Binding a Mixed Nonpolar and Charged Surface on a Phaeobacter Chemotaxis Protein

A surface that interleaves nonpolar and charged side chains poses a chemical problem: a binder must cover the former without stranding the latter away from water or a partner. The largely helical site considered here, on a chemotaxis protein from Phaeobacter, is such a surface.

Target sequence: MNMQSAPPPKGHTISDLCDVSRAEMKRLQEQVQVLEDTVLTIFERGTPPTREERQSLQDFDLVVQTLAAMVKFYDELRKLAADTGGINLEDSSAVVTLHKLRDRLRDPASAAQE

The starting design is a minibinder of 81 residues: SEEERQRERRELLKRHLEKLLPWLERNAEGNENGRRAIPLTREALDLMAAGASQVDVLSVVVKAIFAAADWVDDAKREAAQ

Co-folded model of the target and the binder:
């Protein structure tokens, strides 16, 4: 029983938040680098993208969607932290509709291993 | 350094777009997909000049590439007739 500012049960630490955030930013950085390499390859070759290159470029929509979802995640996190004084990754990620992203945001132990 | 490599790659992309735009303006007159690529290429260059993020610039460049690819597909279908 803690009547002070202790976080509620199932709370998370700032370290947990940093771990999931760092892992997602690194994943996004890698995805953007692959996209840029593909674009430069197409330009240097001087021909239209192959079917495989088109598919890779279409995956950029996922990068955009992930960025939007992270904004919503941080906005929700800010609101919940103001209300409770703590961090809860499960509650904060509930607004994230990208299923695999939501699962990763809820698993700081796996993110810490990256 | 990784930052220096990123700057060099952005400059390379800019040079490609600067070559692409006048070529599109000369050659895309007869195809709507080719014409659609012109404002997208111009927008990408404007975003780069404004210091926009890599993600914002690449988002527009990808749309320009798809427009140009659709143009080539149209040309292939016409040649096969």
């Amino acid at each position: 029983m803690n009547m002070q500012s202790a976080p509620p049960p199932k709370g998370h630490t700032i370290s947990d938040l940093c771990d999931v955030s760092r892992a997602e930013m690194k994943r996004l950085q890698e995805q953007v680098q692959v996209l840029e390499d593909t674009v430069l390859t197409i330009f240097e070759r001087g021909t239209p993208p192959t079917r495989e290159e088109r598919q890779s470029l279409q995956d950029f929509d996922l990068v955009v969607q992930t960025l939007a979802a992270m904004v919503k995640f941080y906005d929700e996190l800010r609101k919940l932290a103001a209300d409770t004084g703590g961090i809860n990754l499960e509650d904060s990620s509930a607004v994230v509709t990208l299923h695999k992203l939501r699962d990763r945001l809820r698993d700081p132990a796996s993110a810490a291993q990256e | 350094s990784e930052e220096e490599r990123q700057r060099e790659r952005r400059e390379l992309l800019k040079r490609h777009l600067e070559k692409l735009l006048p070529w599109l303006e000369r050659n895309a007159e007869g195809n709507e997909n080719g014409r659609r690529a012109i404002p997208l290429t111009r927008e990408a260059l404007d975003l780069m000049a404004a210091g926009a993020s890599q993600v914002d610039v690449l988002s527009v460049v990808v749309k320009a590439i798809f427009a140009a690819a659709d143009w080539v597909d149209d040309a292939k279908r016409e040649a096969a007739q």

The binder's first helix lies against target Leu40 and Phe43 and the acidic residues beside them. Its third helix extends from target Val32 and Phe60 to a target loop bearing Pro48 and Pro49. All structures and changes in binding described here are computed predictions, with no laboratory measurement behind them. Mutations are always in the binder, and each variant is built on and compared with the best design so far, called the working design.

(1) If Arg9→Asn + Leu58→Lys is introduced, the prediction is severely impaired binding. In the starting design, binder Arg9 forms salt bridges with target Glu36 and Asp37, while binder Leu58 rests against target Leu35 and Glu36. The variant cannot be placed reliably on the target. Lost charge pairing and a new charge in partly nonpolar surroundings are both plausible causes, but they cannot be separated.

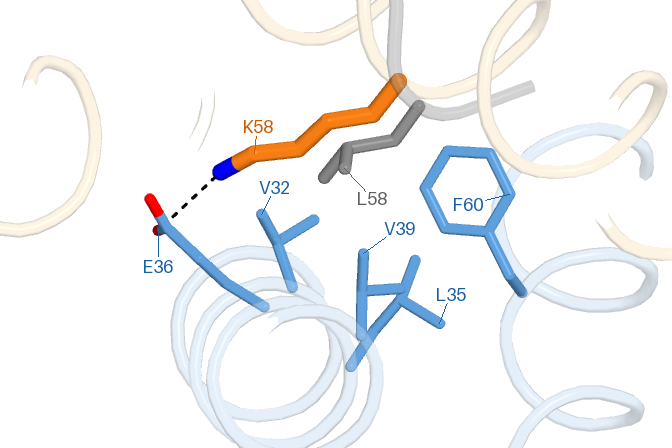
Leu58→Lys is shown with the old side chain in gray, the new one in orange, and target residues including Leu35 and Glu36 in blue. These views use one predicted model apiece and draw its polar contacts as dashes; the text follows the consensus of the predictions, so the two can differ.

(2) Carrying His16→Ile, the modelled complex appears far less stable than that of the working design. The histidine, on the first helix, contacts target Phe43 and Glu44, and its polar ring may suit this aromatic and acidic pair better than a branched hydrocarbon does. No dependable bound structure emerges with isoleucine.

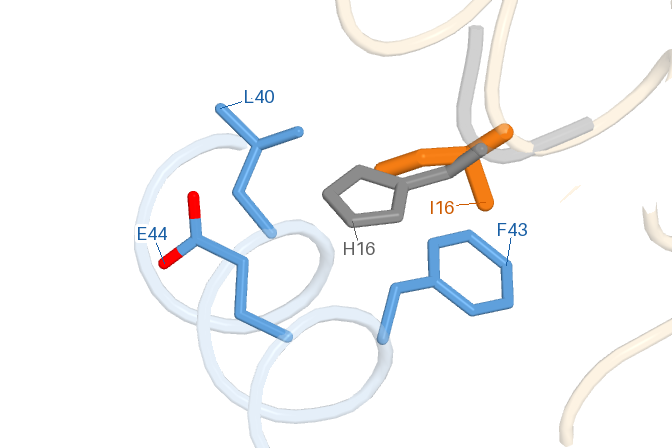
His16→Ile is shown beside target Leu40, Phe43 and Glu44.

(3) The next mutation is His16→Leu, and predicted affinity worsens sharply. The binding geometry is again uncertain. Leucine generally suits helices better than isoleucine, so the shared result points toward loss of the ring beside target Phe43 and Glu44 more than toward helix strain.

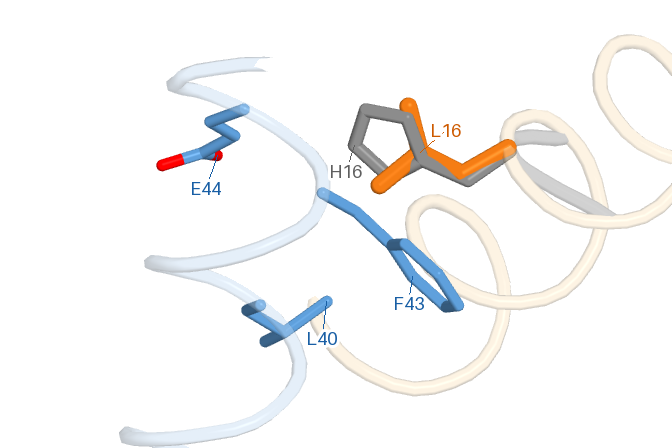
His16→Leu is shown beside target Leu40, Phe43 and Glu44.

(4) The predicted affinity conferred by Leu58→Val falls far below that of the working design. Valine is shorter and less favorable in a helix, and it may fail to reach from the third helix to target Leu35 and Glu36 as leucine does. There is no trustworthy model of the complex to confirm this.

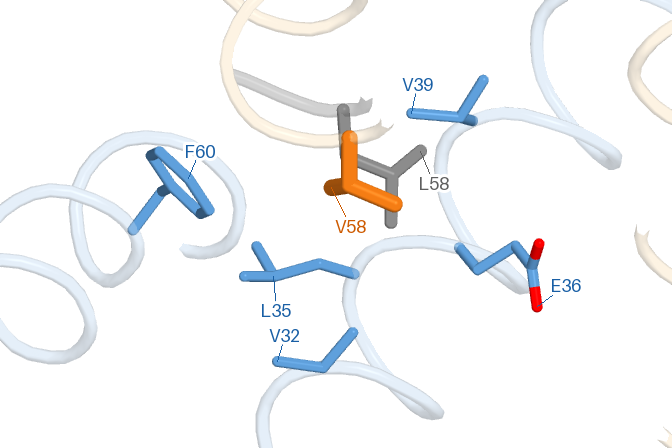
Leu58→Val is shown among target Val32, Leu35, Glu36, Val39 and Phe60.

(5) If Phe66→Leu is introduced, binding is expected to improve. On the third helix, leucine retains the phenylalanine's contacts with target Arg54 and Leu57, though not with Gln58. Binder Ile65 now reaches target Leu57, while binder Glu2 loses its hydrogen bond to target Gln33. The smaller side chain may let the helix settle more closely. This variant becomes the working design.

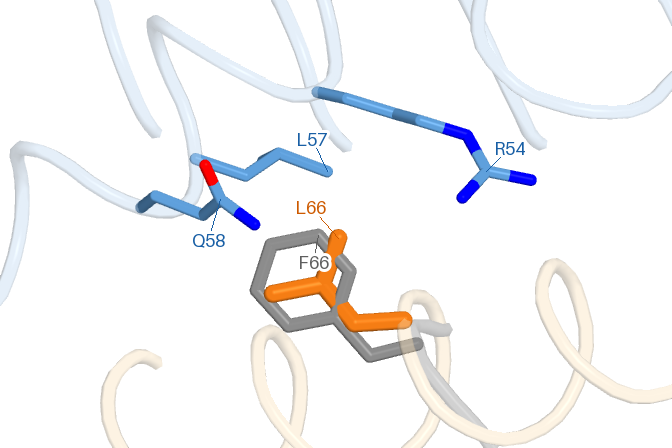
Phe66→Leu is shown with target Arg54, Leu57 and Gln58.

(6) With Arg5→Thr + His16→Tyr, the computed complex appears about as stable as that of the working design. Binder Arg5 only grazes target Gln33, and threonine makes no lasting contact. Tyrosine preserves the contacts with target Phe43 and Glu44, hydrogen-bonds to the latter and reaches target Leu40. Another ring thus seems acceptable here, but neither mutation is kept.

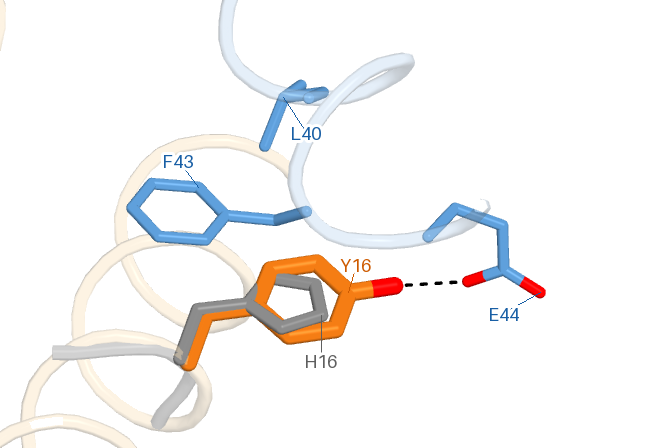
His16→Tyr is shown beside target Leu40, Phe43 and Glu44.

(7) The next variant is His16→Tyr + Gln54→Arg, and predicted affinity is roughly maintained. Tyrosine again touches target Leu40, Phe43 and Glu44. Early in the third helix, the new arginine stays against target Val32, replaces glutamine's hydrogen bond to target Glu36 with a salt bridge, and hydrogen-bonds to target Gln33. The contacts do not explain why these additions bring no net gain, and the pair is set aside.

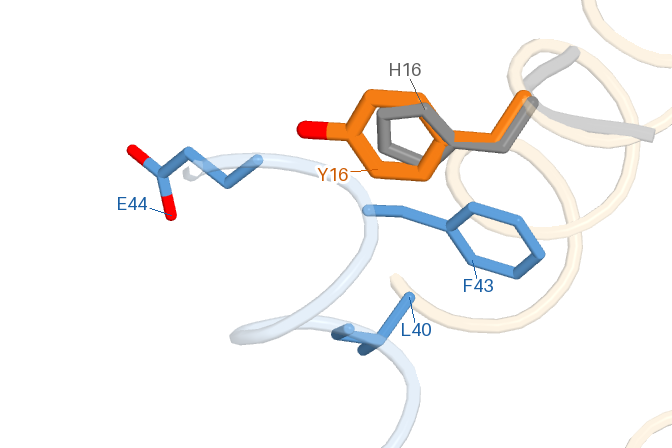
The His16→Tyr mutation of this pair is shown with target Leu40, Phe43 and Glu44.

(8) The computed affinity conferred by Val61→Met trails that of the working design by a wide margin. Valine, midway along the third helix, touches target Val39 and Phe43. Methionine retains only the Val39 contact, while binder Leu13 gains one with target Glu36. The longer side chain may fit poorly in a confined space and disturb the surrounding packing.

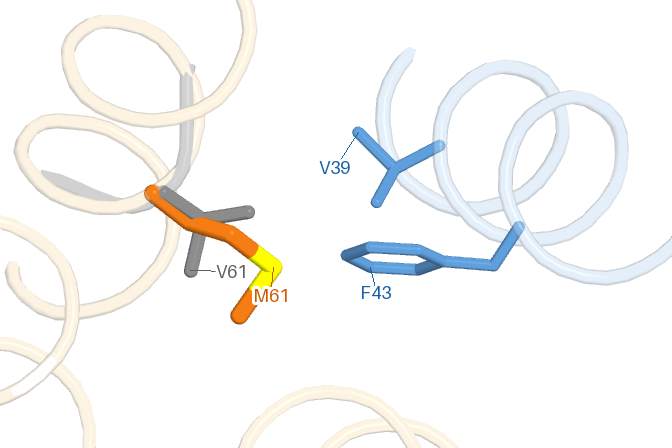
Val61→Met is shown with target Val39 and Phe43.

(9) If His16→Asn is introduced, binding is predicted to weaken. Asparagine remains against target Phe43 but loses histidine's contact with target Glu44. Together with the isoleucine, leucine and tyrosine results, this suggests that the position favors a ring with a polar group, for which a small amide is an incomplete substitute.

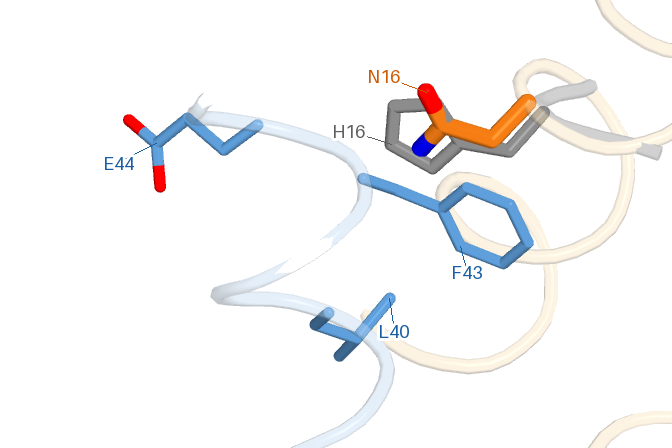
His16→Asn is shown beside target Leu40, Phe43 and Glu44.

(10) Carrying Leu66→Pro, the modelled complex appears about as stable as that of the working design. Proline touches target Leu57 but no longer target Arg54. Binder Val62 and Ala69 gain contacts with target Phe60 and Pro48, respectively. Meanwhile, binder Val61 and Val72 lose theirs with target Phe43 and Pro48, and the backbone of binder Ala69 loses a hydrogen bond to target Arg54. These shifts may balance out, although proline usually strains a helix. Leucine is retained.

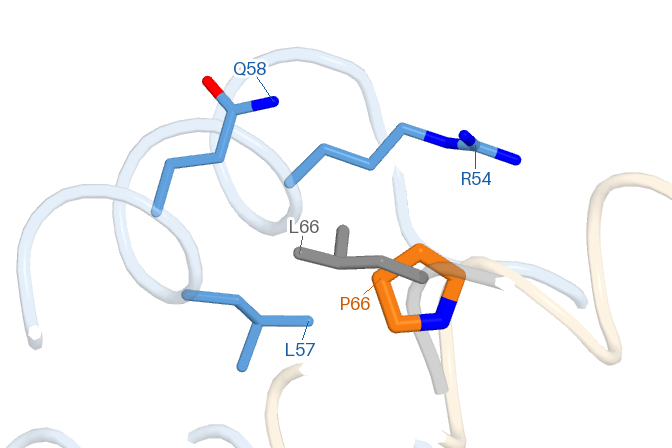
Leu66→Pro is shown with target Arg54, Leu57 and Gln58.

(11) The mutation here is Gln54→Lys, and predicted affinity improves. Lysine preserves the contact with target Val32, lies along target Glu36 and forms a salt bridge with it where glutamine offered a hydrogen bond. A hydrocarbon stem ending in a positive charge plausibly suits these neighbors, although arginine gave no such gain when combined with His16→Tyr. The lysine joins Leu66 in the working design.

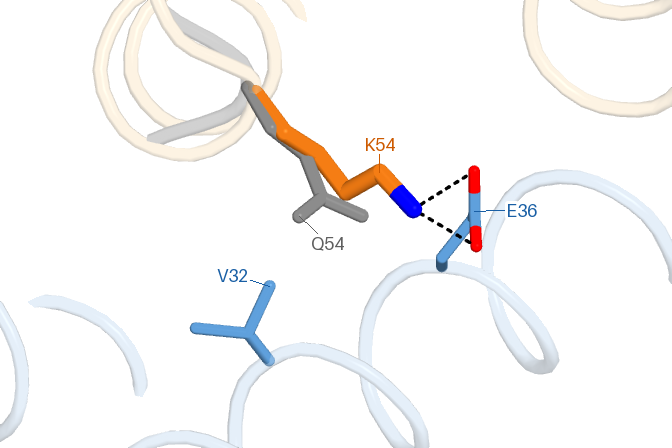
Gln54→Lys is shown with target Val32 and Glu36.

(12) The affinity expected from Leu17→Arg + Ala69→Ser lags far behind that of the working design. Binder Leu17, on the first helix, contacts target Phe43, and binder Ala69, on the third, contacts target Pro49. The variant has no well-defined placement. Both mutations bring polar groups to nonpolar contacts, so either or both could be responsible.

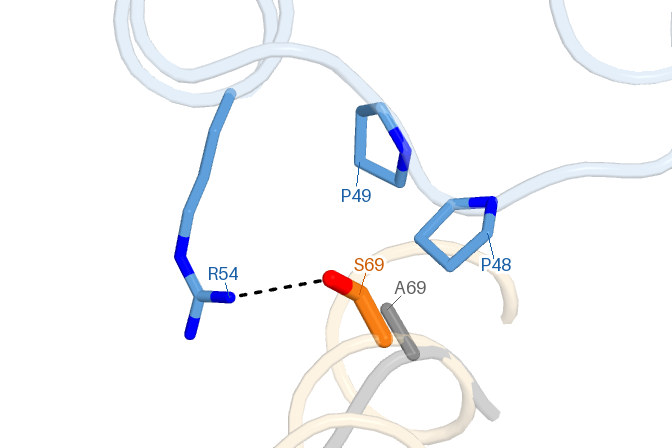
Ala69→Ser is shown with target Pro48, Pro49 and Arg54.

(13) If Leu58→His is introduced, little change in binding is predicted. Histidine keeps leucine's contacts with target Leu35 and Glu36 and exchanges target Phe60 for Val39, while binder Val61 parts from target Phe43. Histidine may supply the reach that valine lacks without the full charge of lysine, though those residues were tried in an earlier design. Leucine stays.

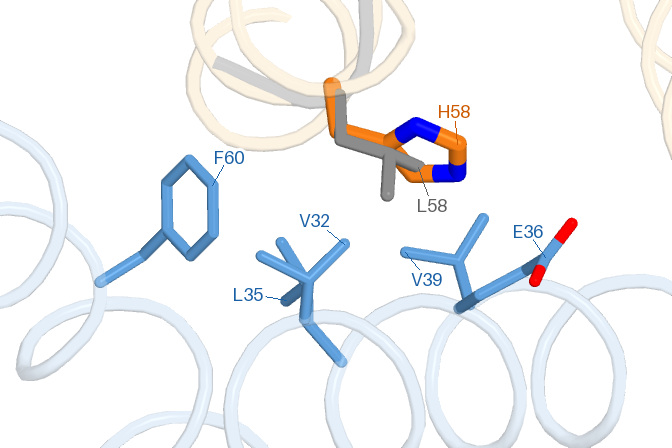
Leu58→His is shown among target Val32, Leu35, Glu36, Val39 and Phe60.

(14) With Leu20→Phe + Val62→Ala, the modelled complex appears more stable than that of the working design. Phenylalanine, like the leucine it replaces on the first helix, meets target Phe43. On the third helix, alanine keeps valine's contact with target Leu57 but gives up target Leu35, and binder Ile65 newly reaches target Ile42. Aromatic pairing, a closer approach of the helix, or both may contribute. The two mutations are carried forward together.

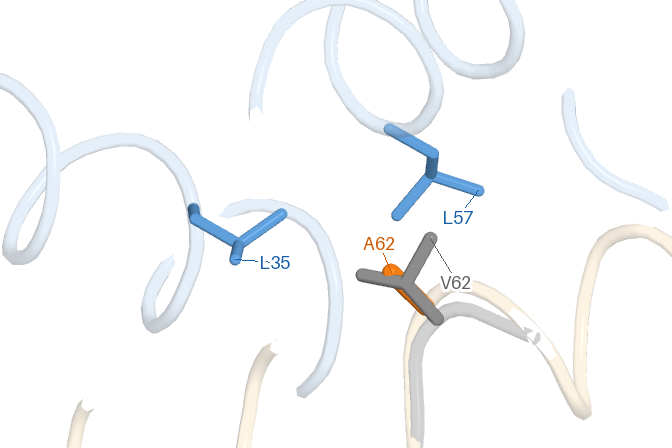
Val62→Ala is shown with target Leu35 and Leu57.

(15) The next variant is Arg5→Glu + Arg9→Lys, and computed affinity is essentially maintained. Binder position 5 loses only its glancing contact with target Gln33. Lysine still lies against target Glu36 and Leu40 and pairs with target Asp37, but lacks arginine's salt bridge to Glu36. A long, positive side chain may be sufficient here. The working design is unchanged.

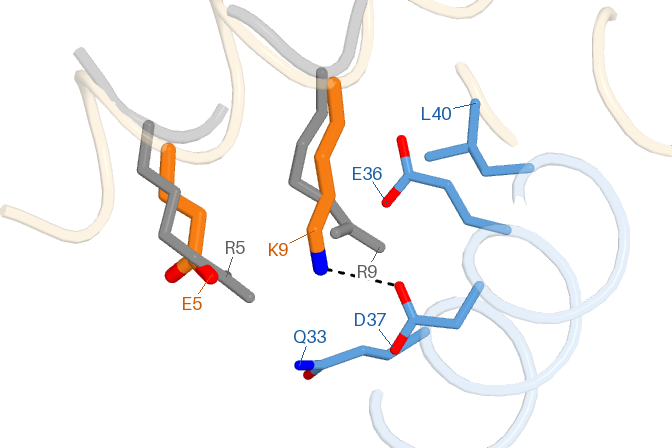
Arg5→Glu + Arg9→Lys is shown with target Gln33, Glu36, Asp37 and Leu40.

(16) The predicted affinity conferred by Ala52→Gly + Lys54→Arg roughly equals that of the working design. Binder position 52 lies in a loop, where neither residue consistently touches the target. Arginine preserves the contact with target Val32 and the salt bridge to target Glu36, but trades packing against that glutamate for a hydrogen bond to target Gln33. The conserved charge may explain the similarity, and neither mutation is adopted.

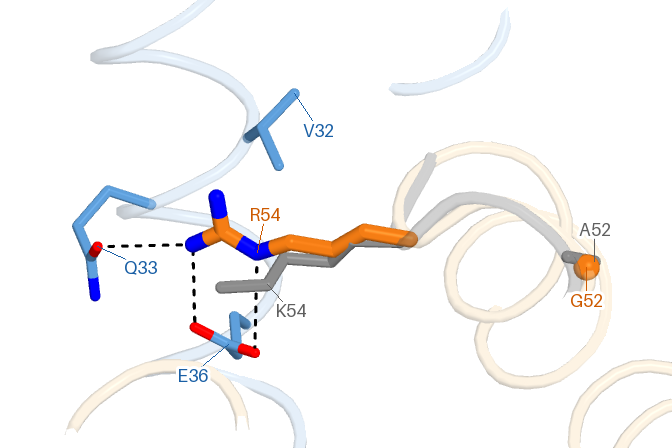
Ala52→Gly + Lys54→Arg is shown with target Val32, Gln33 and Glu36.

(17) If Ile65→Tyr is introduced, binding is predicted to weaken greatly. From the third helix, isoleucine nestles among target Val39, Ile42, Phe43, Pro49 and Leu57. Tyrosine loses the Pro49 and Leu57 contacts, and binder Val61 separates from target Phe43. The long, hydroxyl-bearing ring probably fits this nonpolar hollow poorly, and isoleucine is retained.

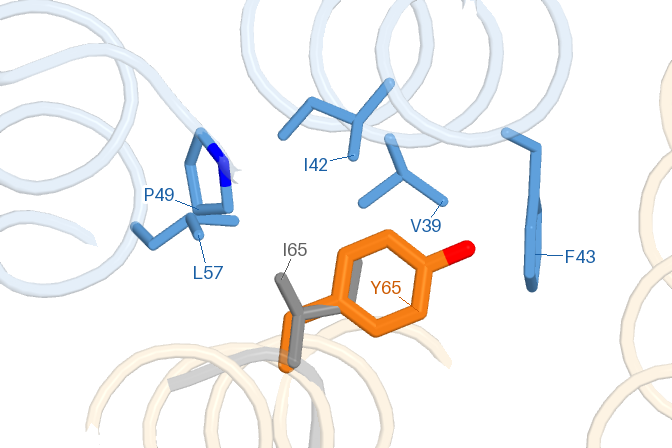
Ile65→Tyr is shown among target Val39, Ile42, Phe43, Pro49 and Leu57.

The best design overall is variant 14, which carries Leu20→Phe + Gln54→Lys + Val62→Ala + Phe66→Leu and is predicted to bind far better than the starting design.

Its sequence is: SEEERQRERRELLKRHLEKFLPWLERNAEGNENGRRAIPLTREALDLMAAGASKVDVLSVVAKAILAAADWVDDAKREAAQ

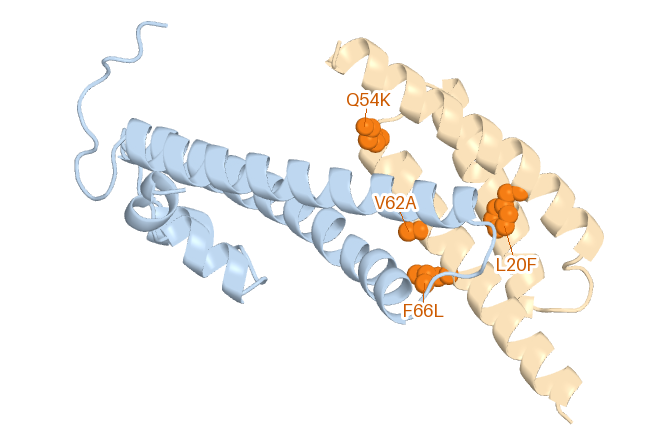
The whole final complex is shown with the target in pale blue, the binder in pale orange and the side chains that differ from the start as orange spheres.

For this target, the predictions favor a closely fitted nonpolar center bordered by complementary charges. On the binder's first helix, Leu13, Leu17, Phe20 and His16 gather around target Phe43, and position 16 does best with a ring bearing a polar group. On the third helix, compact branched residues at 61 and 65 cover target Val39 and its neighbors, while position 58 suits the reach of leucine or histidine. Leucine is preferred to phenylalanine at binder position 66, and Phe20 and Ala62 are supported only as a pair.

At the border, the models favor positive side chains at binder positions 9 and 54, facing the acidic patch of target Glu36 and Asp37, with lysine the best-supported choice at 54. Binder Asp70 and Asp73 pair with target Arg54 in the final model, although no variant tests them. The predictions argue against aliphatic residues or asparagine at binder position 16, valine at 58, methionine at 61 and tyrosine at 65. Less certainly, because the evidence comes from paired mutations, they also disfavor new charged or polar groups at the nonpolar contacts of binder positions 17 and 69.